# Designing a nanobody against a Lactococcus STAS-like domain-containing protein

How does a binder grip a surface where greasy side chains lie among charged ones? Covering the nonpolar parts is favorable, but any polar group that loses its water along the way needs a new partner. That was the problem posed by a largely helical site on a STAS-like domain-containing protein from Lactococcus.

The target sequence: MIVELTFKKSLSALAGYSYGEDIYTQQVESKLSNMTVGDKIIIKIPGHIEYLASSFVQGFFSKLIEKIGFTGIEKYVDIESSNENITKENVISKLFEGTRN

The starting nanobody: QVQLQESGGGLVQAGGSLTLSCAVSGLTYSINFMGWFRQAPGKEREFVAAIIWESGSTYYTDSVKGRFTISRDNAKNTVFLQMNSLKPEDTAVYYCAADVLRYDSGSSRYRYIIYWGQGTQVTVSS

Computed backbone of the complex, before any changes:
Amino acid sequence: MIVELTFKKSLSALAGYSYGEDIYTQQVESKLSNMTVGDKIIIKIPGHIEYLASSFVQGFFSKLIEKIGFTGIEKYVDIESSNENITKENVISKLFEGTRN
Amino acid sequence: QVQLQESGGGLVQAGGSLTLSCAVSGLTYSINFMGWFRQAPGKEREFVAAIIWESGSTYYTDSVKGRFTISRDNAKNTVFLQMNSLKPEDTAVYYCAADVLRYDSGSSRYRYIIYWGQGTQVTVSS
């Protein structure tokens, strides 16, 4: 399944935990109800987005981590962007930055 | 029951190398990931490196990319951190972490819980 995220063209950086939660709820969550077990999610981030703050990434994935864990994110979620700085590796690293006890 | 034992810390000159290791014992459930975190005096614990146990995929914080390498021995439930080109700012207590599946009687379901080692001191002198 492919989810193409959309943002205002004037935005080049995404930040804020609550903003991340809002984008997930508004643009991703409803599409998951149509998935079958074992499906992958490809999240496409527009090329004009140059930076994802750790807070945004943590908020965006917070509900999904609760359901499928870090293993589920790594296994079933791919991140794609024409911007070379936005990769699955970089995004997953930002999730680990929020790890606590 | 689940216990993590770090080793390999110590005093090393700047530019030097150290290898940390961490073995998990008492494991009756699957490992999701293992990793290393560090805490310098007066600072919050920060992520260093992690390896996803099933896939072998590795992740690093920006400040250690190209200098540190995480690896594993699946058969021994052991993770390693090779630290090269060490800098004084790498001085910290390094903690091993393992994200392990555990039955939670409170919720009557399995969930992943992070277990932490006791920490090993790494000191890099200038």

All structures here were generated by a model, and the effects on binding were predicted from them, not measured. Each variant was built on the best design so far, the baseline, and compared with it. Edits were always to the nanobody, whose residues are numbered sequentially rather than by an antibody scheme.

(1) The first variant carried F33→R/E54→F, in CDR1 and CDR2. The starting design could not be placed reliably on the target, so neither old residue had known partners. The pair was expected to reduce affinity, and the start remained the baseline. The variant's placement was also uncertain, leaving no contacts to explain the result.

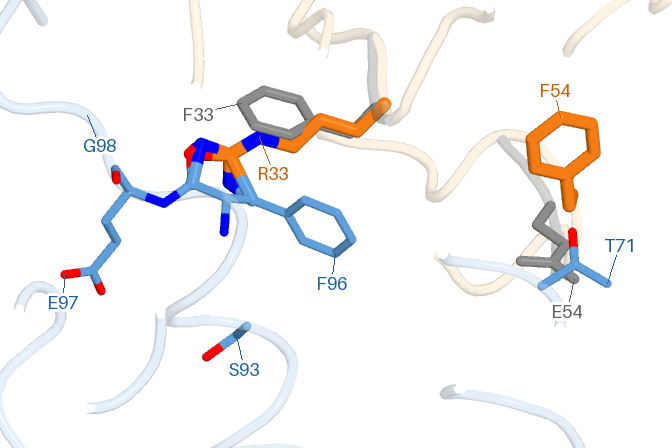
F33→R/E54→F near target T71, F96 and E97, with the old binder laid onto the new pose, old side chains in gray, new ones in orange and target residues in blue. Each close-up shows one of several predicted models, with close polar atoms joined by dashes; the text goes by what most predictions agree on, which may be fewer bonds.

(2) Next came D99→R/L101→Y, both in CDR3, again with no earlier contacts to go on. These edits were expected to enhance affinity, and both entered the baseline. A well-defined complex emerged, with binder R99 against target F70 and binder Y101 making no consistent contact. Replacing an acid with a long, positive side chain may have suited this glutamate-rich site, though neither edit was tested alone.

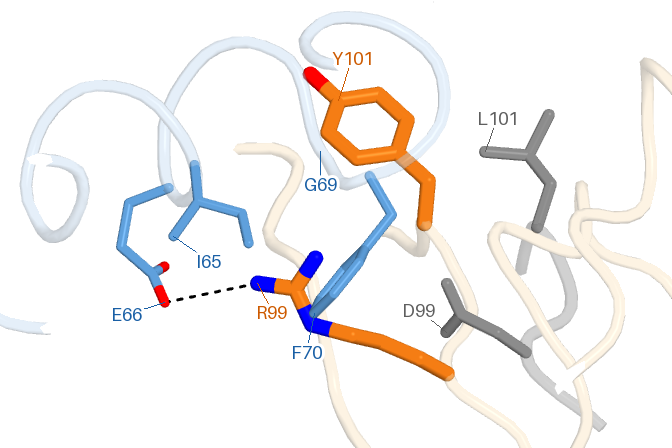
D99→R/L101→Y with target I65, E66, G69 and F70.

(3) G106→S/I114→L changed a CDR3 glycine with no regular partner and an isoleucine resting on target N101. Predicted affinity fell, and the baseline stood. S106 stayed unengaged, while L114 lay against target T99. Elsewhere, binder Y112 lost its packing with target E66 and its hydrogen bond to the G69 backbone, suggesting that modest edits could unsettle other parts of the loop.

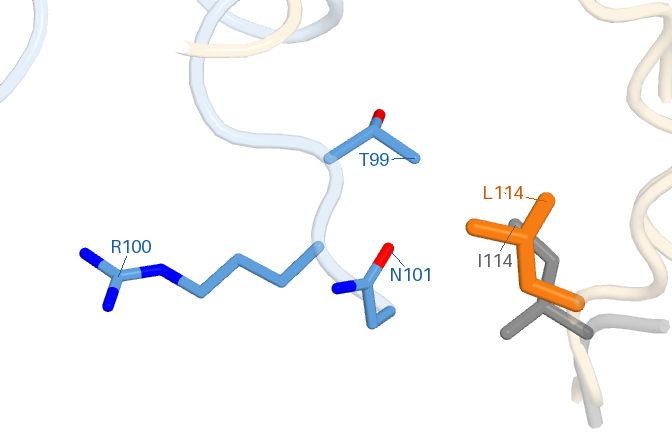
I114→L beside target T99, R100 and N101.

(4) Y59→E/R99→K involved both CDR2 and CDR3. Y59 had hydrogen-bonded to target E74 and nestled among E74, E89, I92 and F96; R99 had touched target F70. The variant was expected to reduce affinity sharply and was dropped. No dependable complex remained, perhaps because a glutamate gave up the ring's packing and faced two target acids.

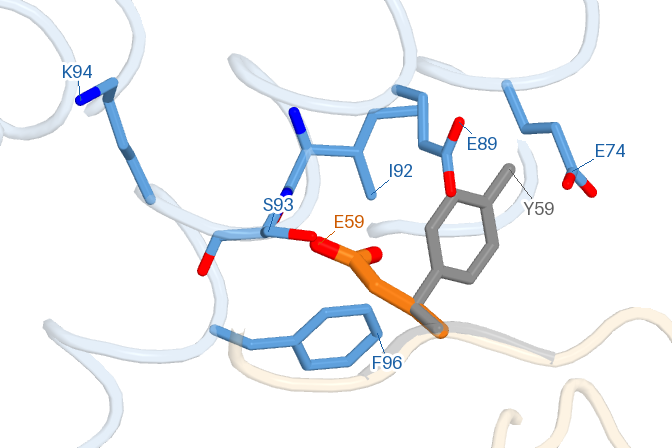
Y59→E laid onto the earlier pose, among target E74, E89, I92 and F96.

(5) S55→R/S57→E replaced two CDR2 serines that each hydrogen-bonded to target E74. A large loss of affinity was predicted, so the serines stayed. The model could no longer position the binder with confidence. Small hydroxyl groups probably fitted around that carboxylate in a way this long, charged pair could not.

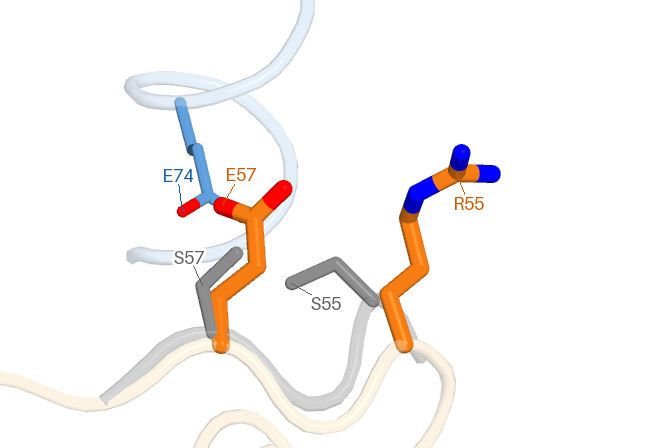
S55→R/S57→E laid onto the earlier pose, next to target E74.

(6) In F33→E/Y59→H, the phenylalanine had leaned on target F70 and F96, and the tyrosine had spanned target E74, E89, I92 and F96. Expected to reduce affinity, the pair was set aside. The binder sat differently: E33 hydrogen-bonded to the target backbone at F70 and T71, and H59 met target T71, E74 and K75. Neither reached target F96, and the new polar contacts apparently did not repay the lost aromatic packing.

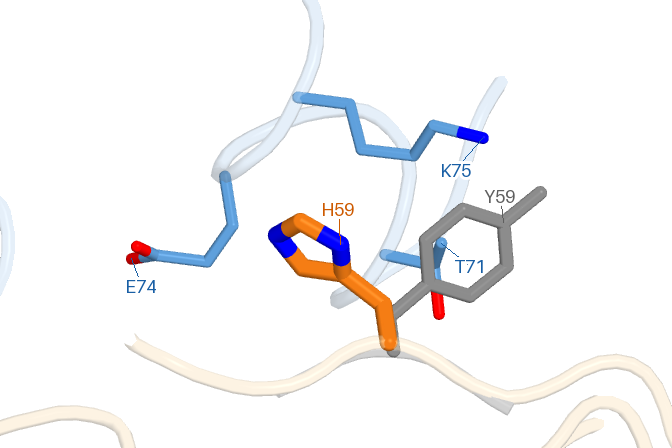
Y59→H with target T71, E74 and K75, the old binder laid onto the new pose.

(7) Then came I52→V/Y112→W. I52 had contacted target F70, T71, E74 and F96. Y112 had lain along target E66, I68 and G69, hydrogen-bonding to the backbone of the latter two. Computed affinity dropped steeply, and neither edit was kept. With no reliable structure, one could only infer that valine was too short, tryptophan the wrong shape, or both.

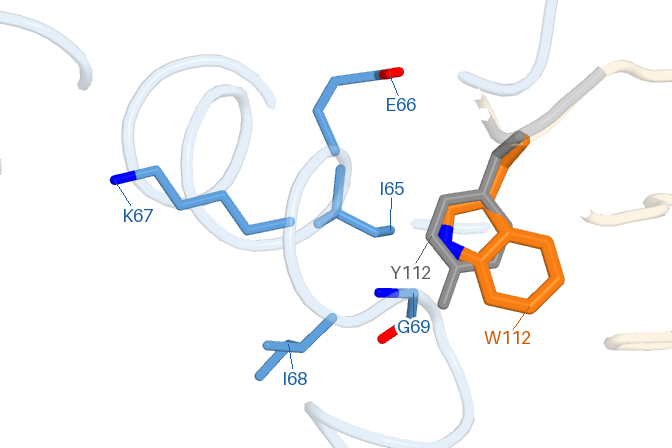
Y112→W laid onto the earlier pose, along target I65 to G69.

(8) S57→A/Y59→V changed two hydrogen-bond partners of target E74, one of which also reached target E89, I92 and F96. The edits were expected to reduce affinity greatly and were discarded. The binding mode became uncertain. Since no charge was added, the missing hydroxyls and ring were the likely cause.

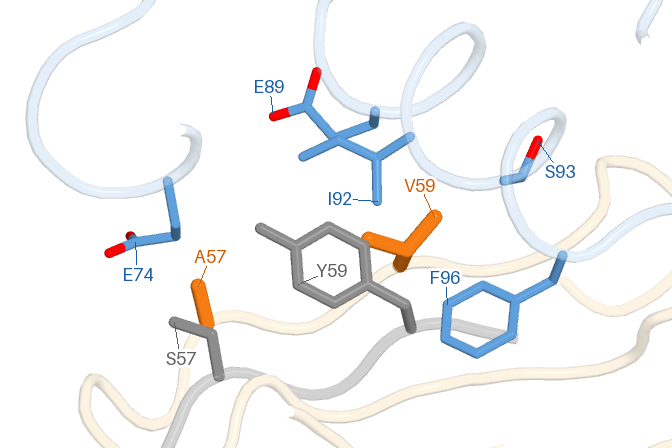
S57→A/Y59→V with target E74, E89, I92 and F96.

(9) With S57→R/R99→V, the old contacts were a hydrogen bond to target E74 and packing against target F70, respectively. The prediction was for much lower affinity, leaving the baseline unchanged. No clear arrangement emerged. Arginine might have complemented the acid's charge yet been too bulky, and valine may have lacked the reach for the ring.

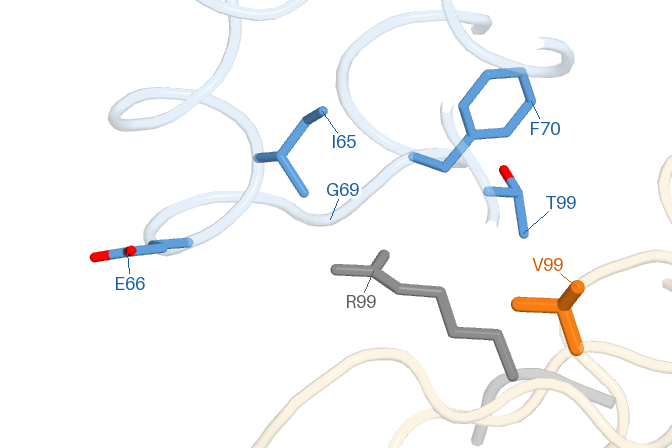
R99→V with target I65, E66, G69 and F70.

(10) A50→V/Y112→T enlarged a CDR2 alanine touching target F96 and shortened the tyrosine lying along target E66, I68 and G69. This was expected to reduce affinity and was not carried forward. The binder's position was unresolved. Valine may have crowded the target ring, or threonine's hydroxyl may have fallen short of the backbone.

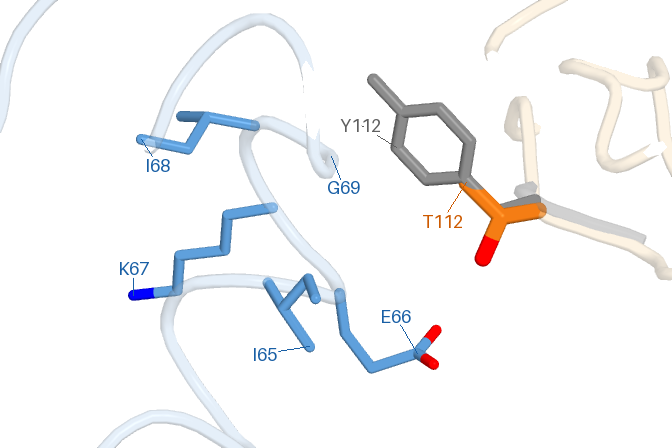
Y112→T laid onto the earlier pose, near target E66, I68 and G69.

(11) S55→E/Y112→F exchanged residues that had hydrogen-bonded to target E74 and to the target backbone at I68 and G69. Modelled affinity was far lower, and the baseline held. The complex was poorly defined. Phenylalanine kept the ring without its hydroxyl, while glutamate brought like charges together; either could have been responsible.

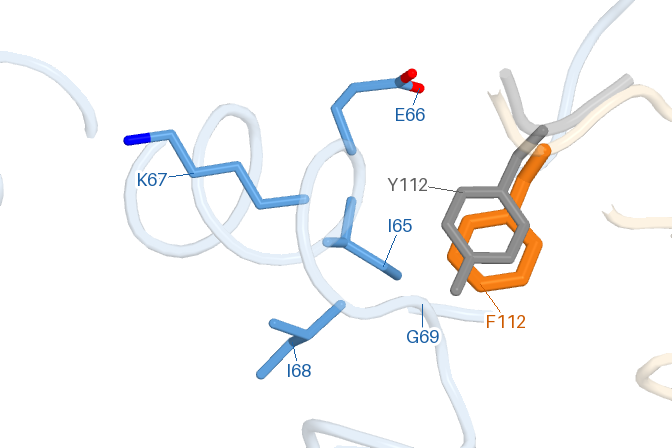
Y112→F laid onto the earlier pose, beside target I65 to G69.

(12) R99→Y/I114→H put rings at two CDR3 positions that had touched target F70 and N101. A reduction in affinity was expected, so both edits were dropped. Y99 rested on target I65 and F70, H114 only grazed target T99, and binder Y112 lost its hydrogen bond to the target G69 backbone. That bond had now disappeared with both edits of I114, hinting that the isoleucine supported the loop.

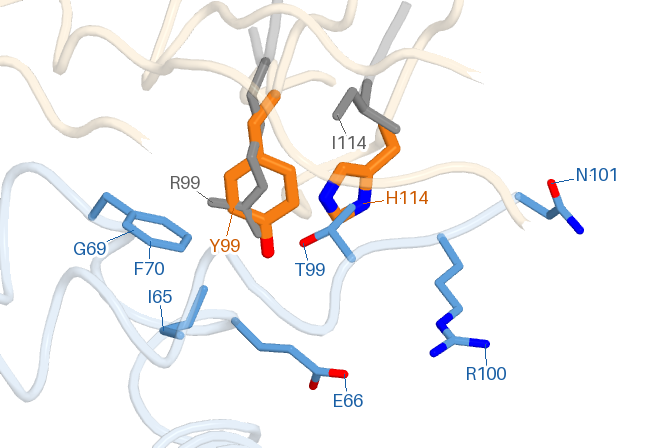
R99→Y/I114→H with target I65, F70, T99 and N101.

(13) In S55→D/R99→K, the serine had bonded to target E74 and the arginine had lain against target F70. Together the edits were expected to reduce affinity severely, and they were left behind. No trustworthy placement was found. Aspartate probably repelled the target acid, although lysine, present in two large predicted losses, may also have been a poor substitute for arginine.

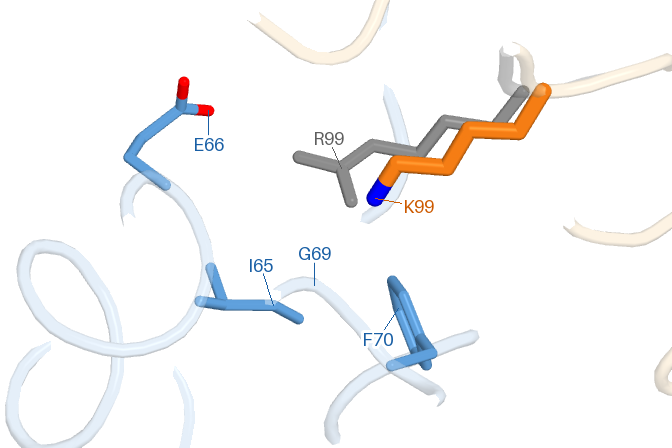
R99→K laid onto the earlier pose, near target I65, E66 and F70.

(14) N32→D/S108→G paired CDR1 with CDR3. N32 had touched target G69 and F70, hydrogen-bonding to the F70 backbone and to T71; S108 had no lasting partner. The variant was expected to enhance affinity greatly and became the baseline. D32 kept those contacts and added hydrogen bonds to target T71, including its backbone, while binder F33 gained contact with target T99. Target F70 and T71 began a helix, where free backbone NH groups typically welcome a carboxylate. Such capping was a plausible reason, but G108, though still unengaged, could have helped by relaxing its loop.

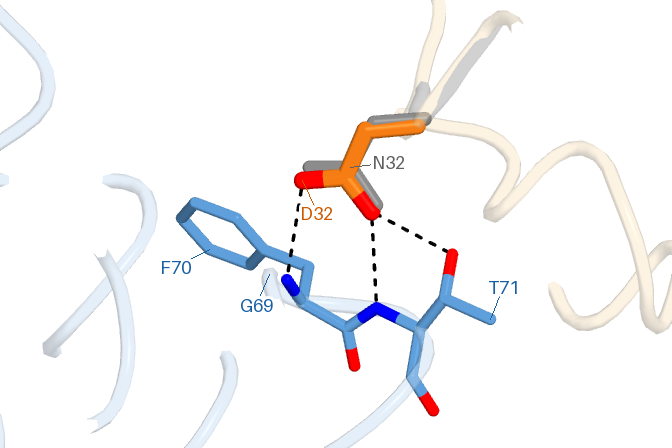
N32→D with target G69, F70 and T71.

(15) D32→N/Y59→F restored the amide facing target G69, F70 and T71 and removed the tyrosine hydroxyl bonded to target E74. Predicted affinity fell a long way, so D32 and Y59 stayed. The variant had no settled binding mode. Because asparagine had allowed one earlier, the hydroxyl probably mattered too.

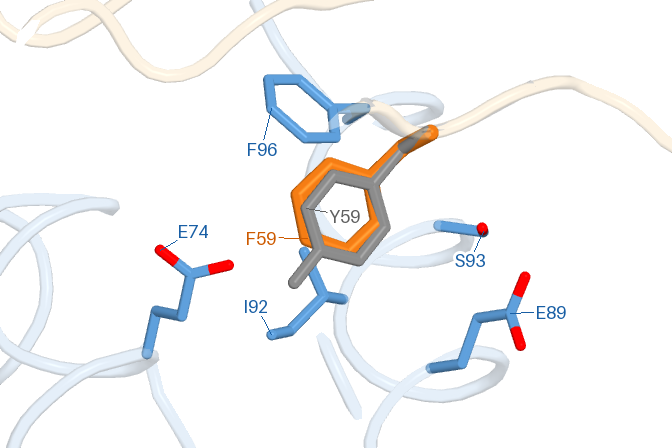
Y59→F laid onto the earlier pose, among target E74, E89, I92 and F96.

(16) D32→S/I52→K altered the aspartate at the start of the target helix and the isoleucine against target F70, T71 and E74. The pair was expected to reduce affinity heavily and was not retained. The docking was unreliable. Serine likely made a weaker cap, and lysine may have forced a charge into a tightly packed spot.

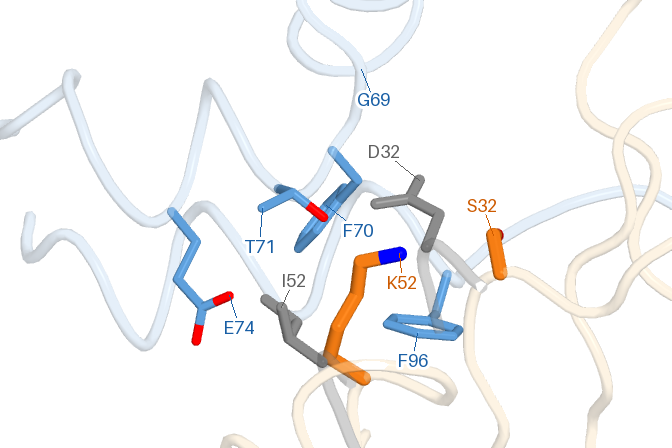
D32→S/I52→K with target G69, F70, T71, E74 and F96.

(17) D32→E/S55→T added one carbon each to the aspartate bonded to target F70 and T71 and the serine bonded to target E74. Lower affinity was predicted, and the baseline remained. T55 kept its hydrogen bond. E32 still reached the target backbone but lost the other bonds to T71, and binder F33 slipped off target T99. Charge alone was apparently not enough; length seemed to count as well.

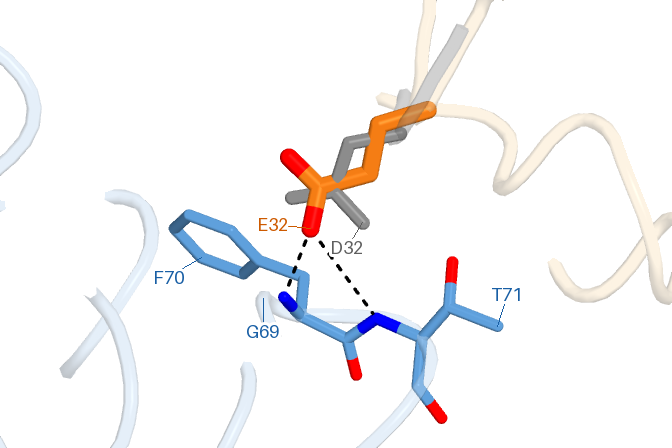
D32→E beside target G69, F70 and T71.

The best design overall was variant 14, which carried N32→D/D99→R/L101→Y/S108→G and was expected to bind far more tightly than the start.

Its sequence: QVQLQESGGGLVQAGGSLTLSCAVSGLTYSIDFMGWFRQAPGKEREFVAAIIWESGSTYYTDSVKGRFTISRDNAKNTVFLQMNSLKPEDTAVYYCAARVYRYDSGSGRYRYIIYWGQGTQVTVSS

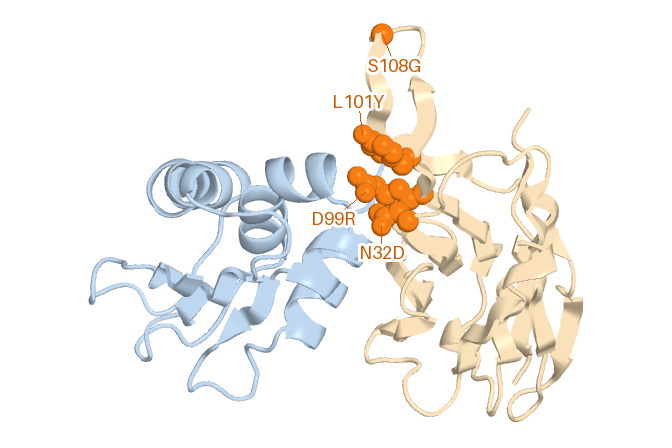
The whole final complex, with the target in pale blue, the binder in pale orange and side chains that differ from the start as orange spheres.

So what did this target want? The predictions favored a nonpolar center, with binder F33, F47, A50, I52 and Y59 covering target F70 and F96. Around it they favored closely fitted polar partners: a short acid at binder position 32 for the start of the target helix, and hydroxyls at binder 55, 57 and 59 for target E74. In CDR3 they favored tyrosine at 112 for the target backbone at I68 and G69, and arginine at 99, which in the final model touched target F70, hydrogen-bonded to the I65 backbone and formed a salt bridge with E66. Binder E54 paired with target K75, while framework residues F37 and W116 held the target's tail at T99 and N101.

The predictions went against variants that put acids near target E74, stripped away the hydroxyls around it, charged the nonpolar center, or replaced binder R99, Y112 or I114. Because the edits came in pairs, these preferences remained inferences, but together they pointed to side chains matched in length and hydrogen bonding as well as in charge.